Engineer: The target is a bacterial ferritin-like diiron domain-containing protein: MTDLNRVYADEWLAHFYFLHAAHMVSGINSEEIAEVFKKSAADELGHAGKIAERIIQLGGVPVAKIEDLANISHMSKVTFPRDTSDLKGFIKVFLEAERSAIDSYNELLKKTHQKDIVTHELIEHILEDEVADEEEFENLLG

The starting binder is a nanobody: QVQLVESGGGLVQAGGSLRLSCAASGSIDDVIYVGWYRQAPGKQRELVAAIFGEHKIKYADSVKGRFTLSRDNAKNTVYLQMNSLKPEDTAVYYCNVRLSRRYWGQGTQVTVSS

In silico complex, binder last:
Amino acid sequence: MTDLNRVYADEWLAHFYFLHAAHMVSGINSEEIAEVFKKSAADELGHAGKIAERIIQLGGVPVAKIEDLANISHMSKVTFPRDTSDLKGFIKVFLEAERSAIDSYNELLKKTHQKDIVTHELIEHILEDEVADEEEFENLLG
Amino acid sequence: QVQLVESGGGLVQAGGSLRLSCAASGSIDDVIYVGWYRQAPGKQRELVAAIFGEHKIKYADSVKGRFTLSRDNAKNTVYLQMNSLKPEDTAVYYCNVRLSRRYWGQGTQVTVSS
Repeated sequence: MTDLNRVYADEWLAHFYFLHAAHMVSGINSEEIAEVFKKSAADELGHAGKIAERIIQLGGVPVAKIEDLANISHMSKVTFPRDTSDLKGFIKVFLEAERSAIDSYNELLKKTHQKDIVTHELIEHILEDEVADEEEFENLLG
Repeated sequence: QVQLVESGGGLVQAGGSLRLSCAASGSIDDVIYVGWYRQAPGKQRELVAAIFGEHKIKYADSVKGRFTLSRDNAKNTVYLQMNSLKPEDTAVYYCNVRLSRRYWGQGTQVTVSS
């Protein structure tokens, strides 16, 4: 339960950070990168929704207050480049965040293995999406 | 540091088969995922097949039913059996494992002639 609320908070902060970055990036190729960040923001919102549904199904309560999301999340201290035209700098921030998310979901897979098959299947699905994002960002960094 | 050695690539005619192997220099028991990606000329690298967690195997839609991913844990080796090959399968195929970071092999060329 505590781990589900942590990844729930991570997904919400990731959603917010991707939207913020999509608005801030500038310069050559920034329109393409902004669209990538917008798509990632939408994906993270979808993940947050599925995790919230699972928390409720397990008899829990998803974190309700925005400040509590920030306090629980591993992503509360993300810092972006000051130069908004530093597109690779923005991508590197998210690549590190994706790698952290992958580690968190893998740990949750281990905890739910043979104990909670419904949560296990959900987390496997989300992990696939996070790995796809890791690959996309690595490709963009060349 | 894990090193990955790919083998089994080459030139094959359409409709043919190839089996790719990826041998890891160390244990891959704790990998988050392991599998194969490919990059065709002028395209971005794409997932072909991977094992996530303990049981889930994901295939790209374009290879479903034709490619089979398997793993031999005792040998730290991952295999990609590619059947019914098409010219559009022509690409460099990369073995990939994820531990603390993603590790890639050097790639093996697969060329499918019509």

Where is the site?

Analyst: On the target's helices, at R99, I102, D103, N106, L109, E124, L127, E128, V131, E134, E135, E138 and N139, a mix of acidic, polar and hydrophobic residues with one arginine. Numbering is sequential along each chain, not an antibody scheme. Every structure and shift in binding here is computed, with no measurement to confirm it. The starting binder, our first parent, has no reliable modelled position on the target.

Engineer: Would F to Y at position 52, in CDR2, hurt binding?

Analyst: Yes, it's predicted to hurt. The change adds a hydroxyl to the ring, but neither version docks convincingly, so contacts can't explain the loss. The parent stays.

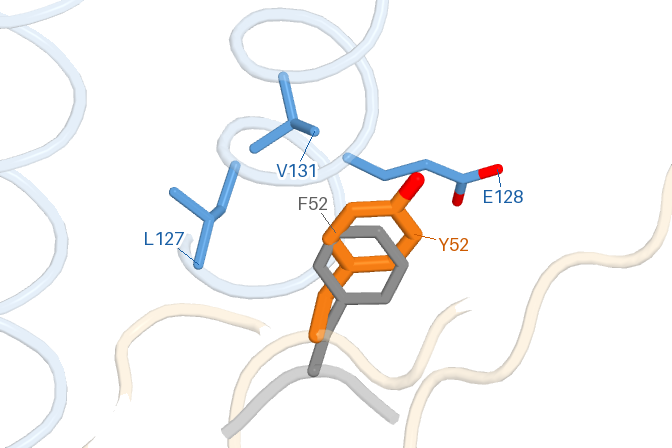
F to Y at position 52 near target L127, E128 and V131, with the old side chain gray, the new one orange and target residues blue. Only one of the repeated predictions is pictured each time, with dashes for its possible hydrogen bonds; only those that persist from model to model count as bonds in the text.

Engineer: Does Y to Q at position 33, with G to L at position 53, weaken or strengthen the association?

Analyst: It strengthens it greatly in the prediction, and a defined pose appears. In CDR1, Q33 rests on target V131. In CDR2, L53 lies against target L109 and E124, offering a hydrophobic surface that glycine lacks. This round can't divide the credit, and both changes enter the parent.

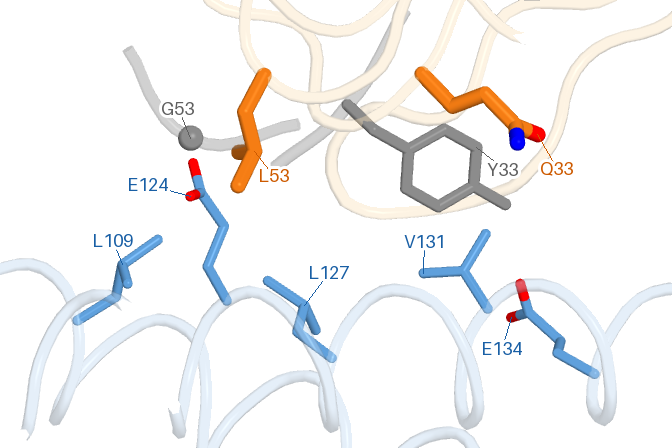
Y to Q at position 33 and G to L at position 53, with target L109, E124, L127, V131 and E134.

Engineer: Is it true that R to L at position 98, in CDR3, leaves binding unaffected?

Analyst: No, predicted binding drops. R98 packs against target I102 and E134 and forms a salt bridge with E134, whereas leucine reaches only target V131. Binder Y37 gains a hydrogen bond to target E135, but binder Q33 and R45 lose contacts. Leucine may be too short for this spot, so R98 stays.

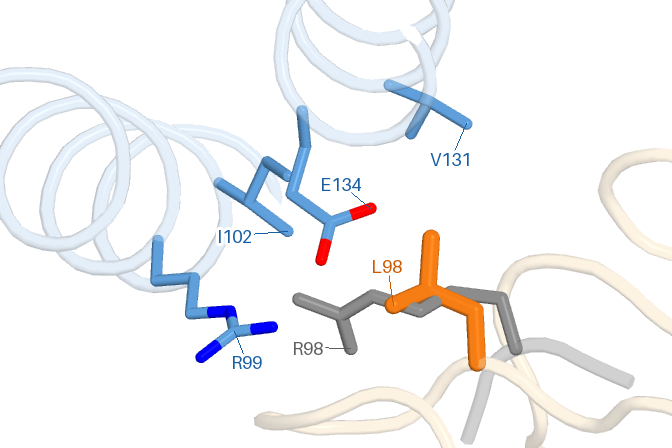
R to L at position 98, with target R99, I102, V131 and E134.

Engineer: My colleague thinks I to F at position 32 binds more poorly than the parent. Does it?

Analyst: Yes, far more poorly, by the prediction. I32, in CDR1, only grazes target I102, N106, L127 and V131, and with phenylalanine there is no trustworthy pose. Perhaps the ring is too bulky for the space. The change is dropped.

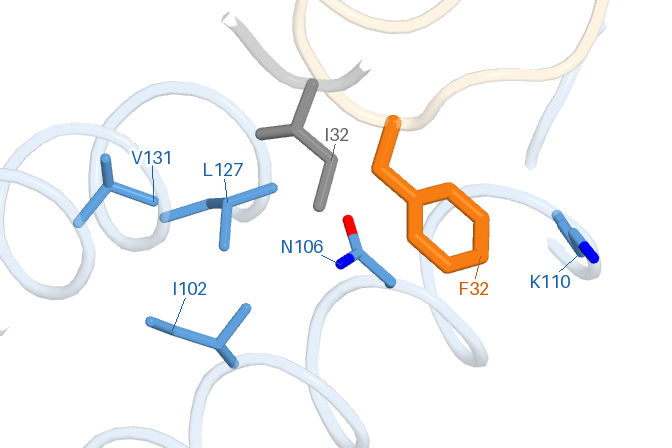
I to F at position 32, with target I102, N106, K110, L127 and V131.

Engineer: I'm deciding whether to order L to K at position 53 with K to H at position 56. Better or worse?

Analyst: Worse; computed binding falls. K53 still touches target L109 and adds a hydrogen bond to N106, but leaves E124. Also in CDR2, H56 makes a hydrogen bond to target E128 in place of lysine's packing and salt bridge. Binder R45 and W104 lose some packing too. Either change could be responsible, and neither is kept.

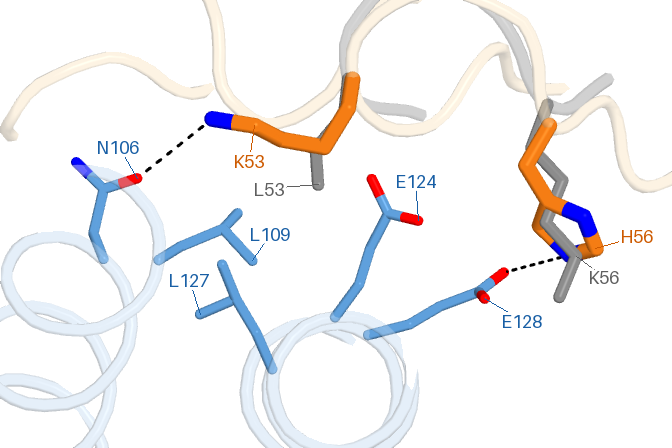
L to K at position 53 and K to H at position 56, with target N106, L109, E124, L127 and E128.

Engineer: Would R to Y at position 98 hurt how the binder sticks?

Analyst: No, it's expected to help. Tyrosine gives up the salt bridge but still lies against target I102 and E134, suggesting that reach matters more here than charge. Target E138 also switches partners, losing its salt bridge with binder R102 and gaining one with framework R45, plus a hydrogen bond with framework W104. Y98 joins the parent.

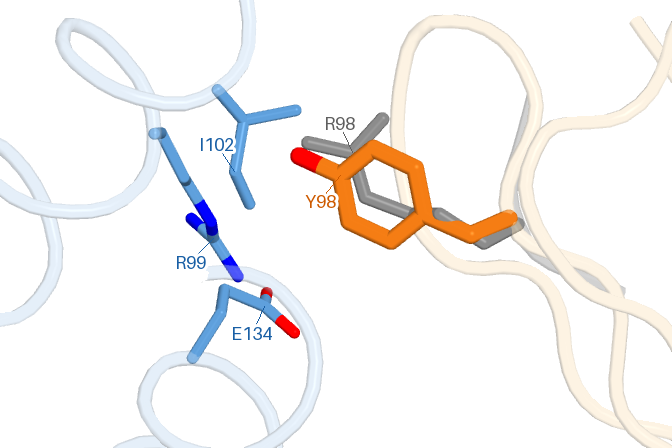
R to Y at position 98, with target R99, I102 and E134.

Engineer: Does R to S at position 102, in CDR3, weaken or strengthen the association?

Analyst: It weakens it sharply in the prediction. Binder R102 hydrogen-bonds to the backbone of target V131, pairs with E134's charge and leans on E135. With serine, the complex has no dependable pose, probably because a short, neutral side chain can't do those jobs. Arginine stays.

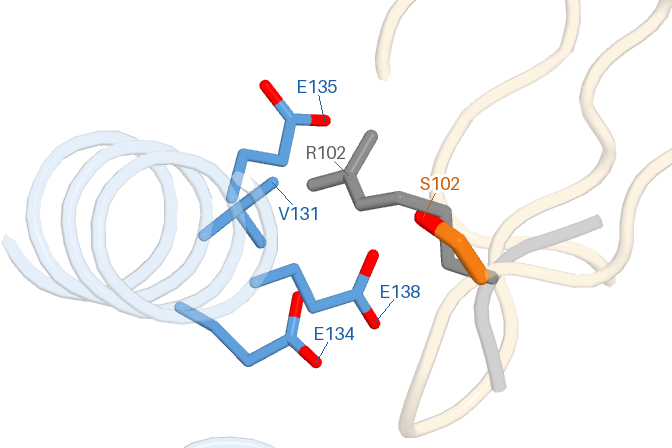
R to S at position 102, with target V131, E134, E135 and E138.

Engineer: Would Y to F at position 98 leave binding unaffected?

Analyst: No, predicted binding drops a long way. The ring still contacts target I102 and E134. Binder R102 regains its salt bridge to target E138, but binder R45 loses its bridges to E135 and E138, and Q33 leaves target V131. Only a hydroxyl is removed, and it has no modelled hydrogen bond, so the local contacts don't explain the loss. Y98 stays.

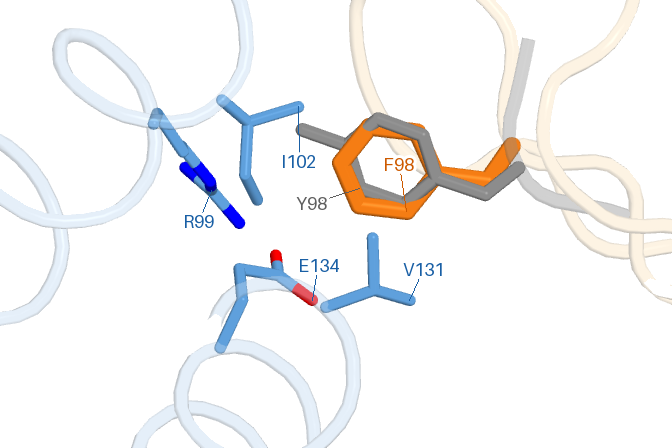
Y to F at position 98, with target R99, I102, V131 and E134.

Engineer: Is my colleague right that R to N at position 102 binds more poorly than the parent?

Analyst: Yes, and the predicted loss is large. Asparagine hydrogen-bonds to target E134 and touches E138, but lacks arginine's salt bridge, backbone bond and contact with E135. Binder Q33, R45 and W104 each lose an interaction as well. Polarity alone seems insufficient, and the parent stands.

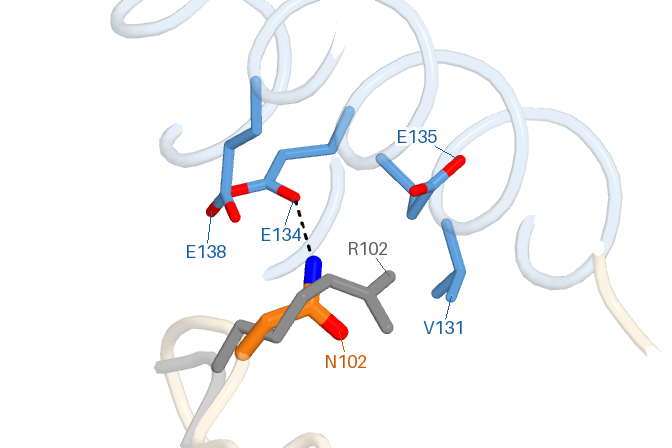
R to N at position 102, with target V131, E134, E135 and E138.

Engineer: If I order R to G at position 102, should I expect better or worse binding?

Analyst: Much worse, as modelled. Glycine only brushes target E134 and E138. Binder K58 gains a salt bridge to target E128, but binder Y98 shifts from target I102 to V131, and binder Q33 and R45 lose packing. Arginine, which seems to anchor CDR3, is retained.

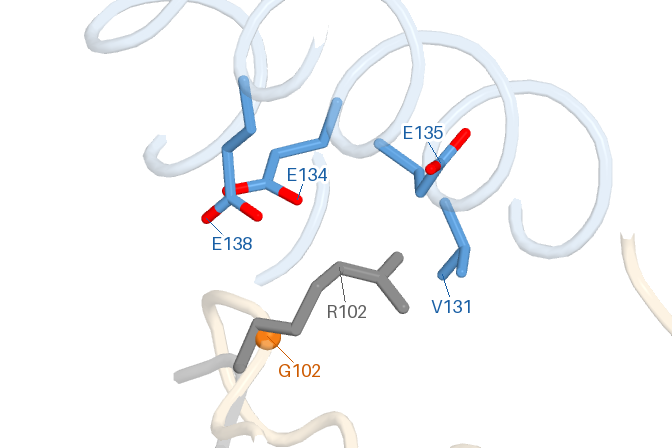
R to G at position 102, with target V131, E134, E135 and E138.

Engineer: Would Y to S at position 98 hurt?

Analyst: Yes, it's predicted to hurt badly. Serine gives up target I102 and E134 and hardly reaches V131. Binder Y37, K58 and R101 find new contacts, but R45 loses both salt bridges and Q33 its packing. A hydroxyl without the ring apparently isn't enough, so Y98 remains.

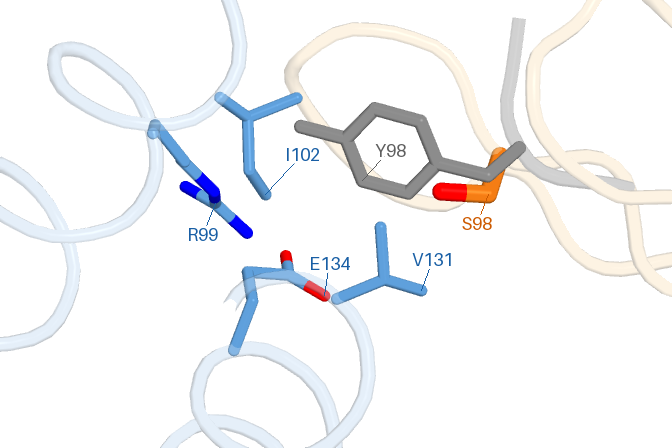
Y to S at position 98, with target R99, I102, V131 and E134.

Engineer: Does E to T at position 54, in CDR2, weaken or strengthen the association?

Analyst: It strengthens it, according to the prediction. Neither residue holds a lasting contact with the target, so contacts don't explain the gain. Removing a negative charge may ease repulsion from this acidic surface. T54 goes into the parent.

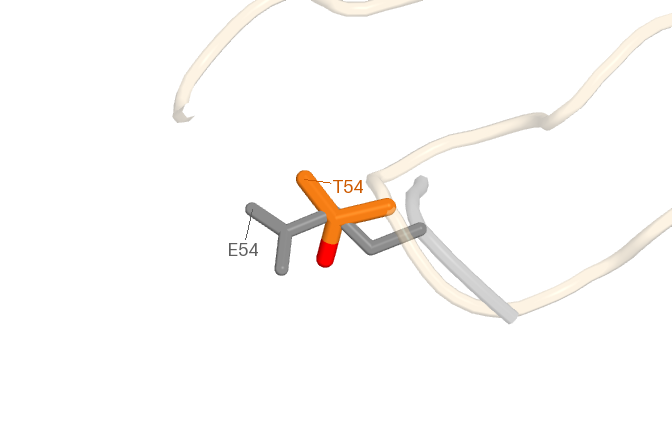
E to T at position 54, with no target residue close enough to draw.

Engineer: Is it true that F to R at position 52, with Y to H at position 98, leaves binding unaffected?

Analyst: No, computed binding falls steeply. In the parent, F52 lies across target E124, L127 and E128, and Y98 covers I102 and E134. The variant has no credible pose. Losing either ring's fit could be the cause, and both changes are discarded.

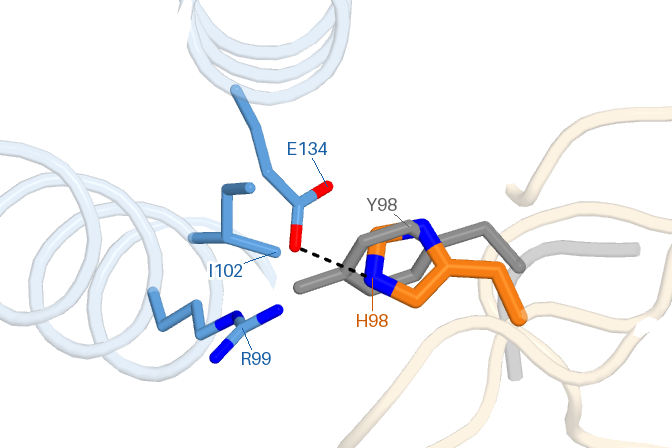
Y to H at position 98, with target R99, I102 and E134.

Engineer: My colleague expects L to G at position 53 to bind more poorly than the parent. Do you agree?

Analyst: Yes, the prediction backs your colleague. L53 now sits against target L109, E124 and L127, while glycine keeps no stable contact. Binder I32 picks up target L127 and binder K56 picks up E124, apparently without compensating. This reversal shows that leucine contributes in its own right, and it stays.

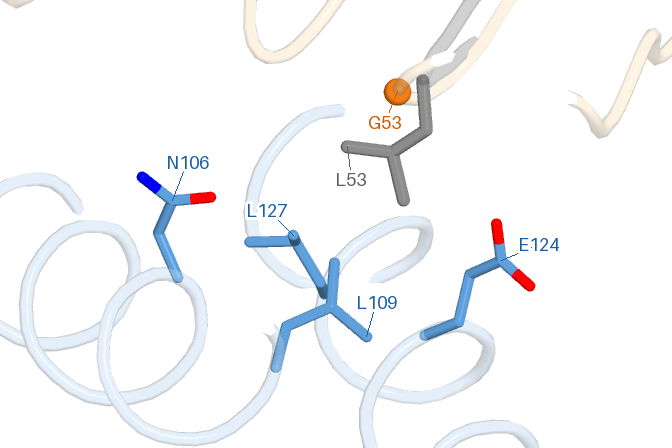
L to G at position 53, with target N106, L109, E124 and L127.

Engineer: Would ordering L to Y at position 53 with R to N at position 102 get me better or worse binding?

Analyst: Far worse, in the prediction. The parent's L53 covers target L109, E124 and L127, and its R102 holds V131, E134 and E135, but the variant finds no reliable pose. N102 was already very costly alone, so this round says little about Y53. Neither is kept.

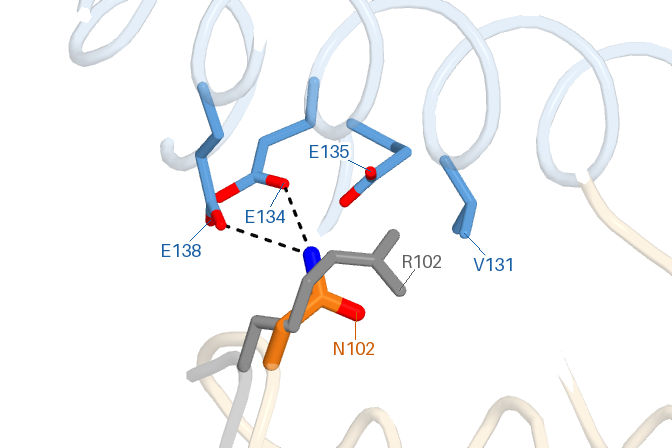
R to N at position 102, with target V131, E134, E135 and E138.

Engineer: Which design comes out best?

Analyst: The one with Y to Q at position 33, G to L at position 53, E to T at position 54 and R to Y at position 98. It is predicted to bind far better than the start, with a confidently modelled interface: QVQLVESGGGLVQAGGSLRLSCAASGSIDDVIQVGWYRQAPGKQRELVAAIFLTHKIKYADSVKGRFTLSRDNAKNTVYLQMNSLKPEDTAVYYCNVYLSRRYWGQGTQVTVSS

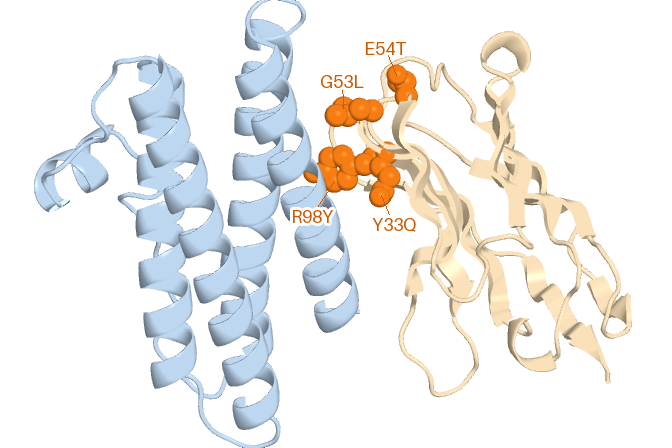
The final complex, with the target pale blue, the binder pale orange and side chains that differ from the start as orange spheres.

Engineer: So what does this target want from a binder?

Analyst: The predictions favor hydrophobic packing around the target's L109, I102 and L127, with positive charges facing its glutamates. On the binder, that means leucine at 53 beside F52, tyrosine at 98 and arginine at 102. Neutral threonine is preferred to glutamate at 54.

Binder R45 pairs with target E135 and E138, and binder K56 with E128. Binder Q33, Y37, H55 and W104 add packing or hydrogen bonds, though none of these supporting residues is tested alone.

The predictions argue against phenylalanine at 32, glycine at 53, short neutral residues at 102, and leucine, serine or even phenylalanine at 98. Tyrosine at 52 is also disfavored, though that rests on designs without a reliable pose.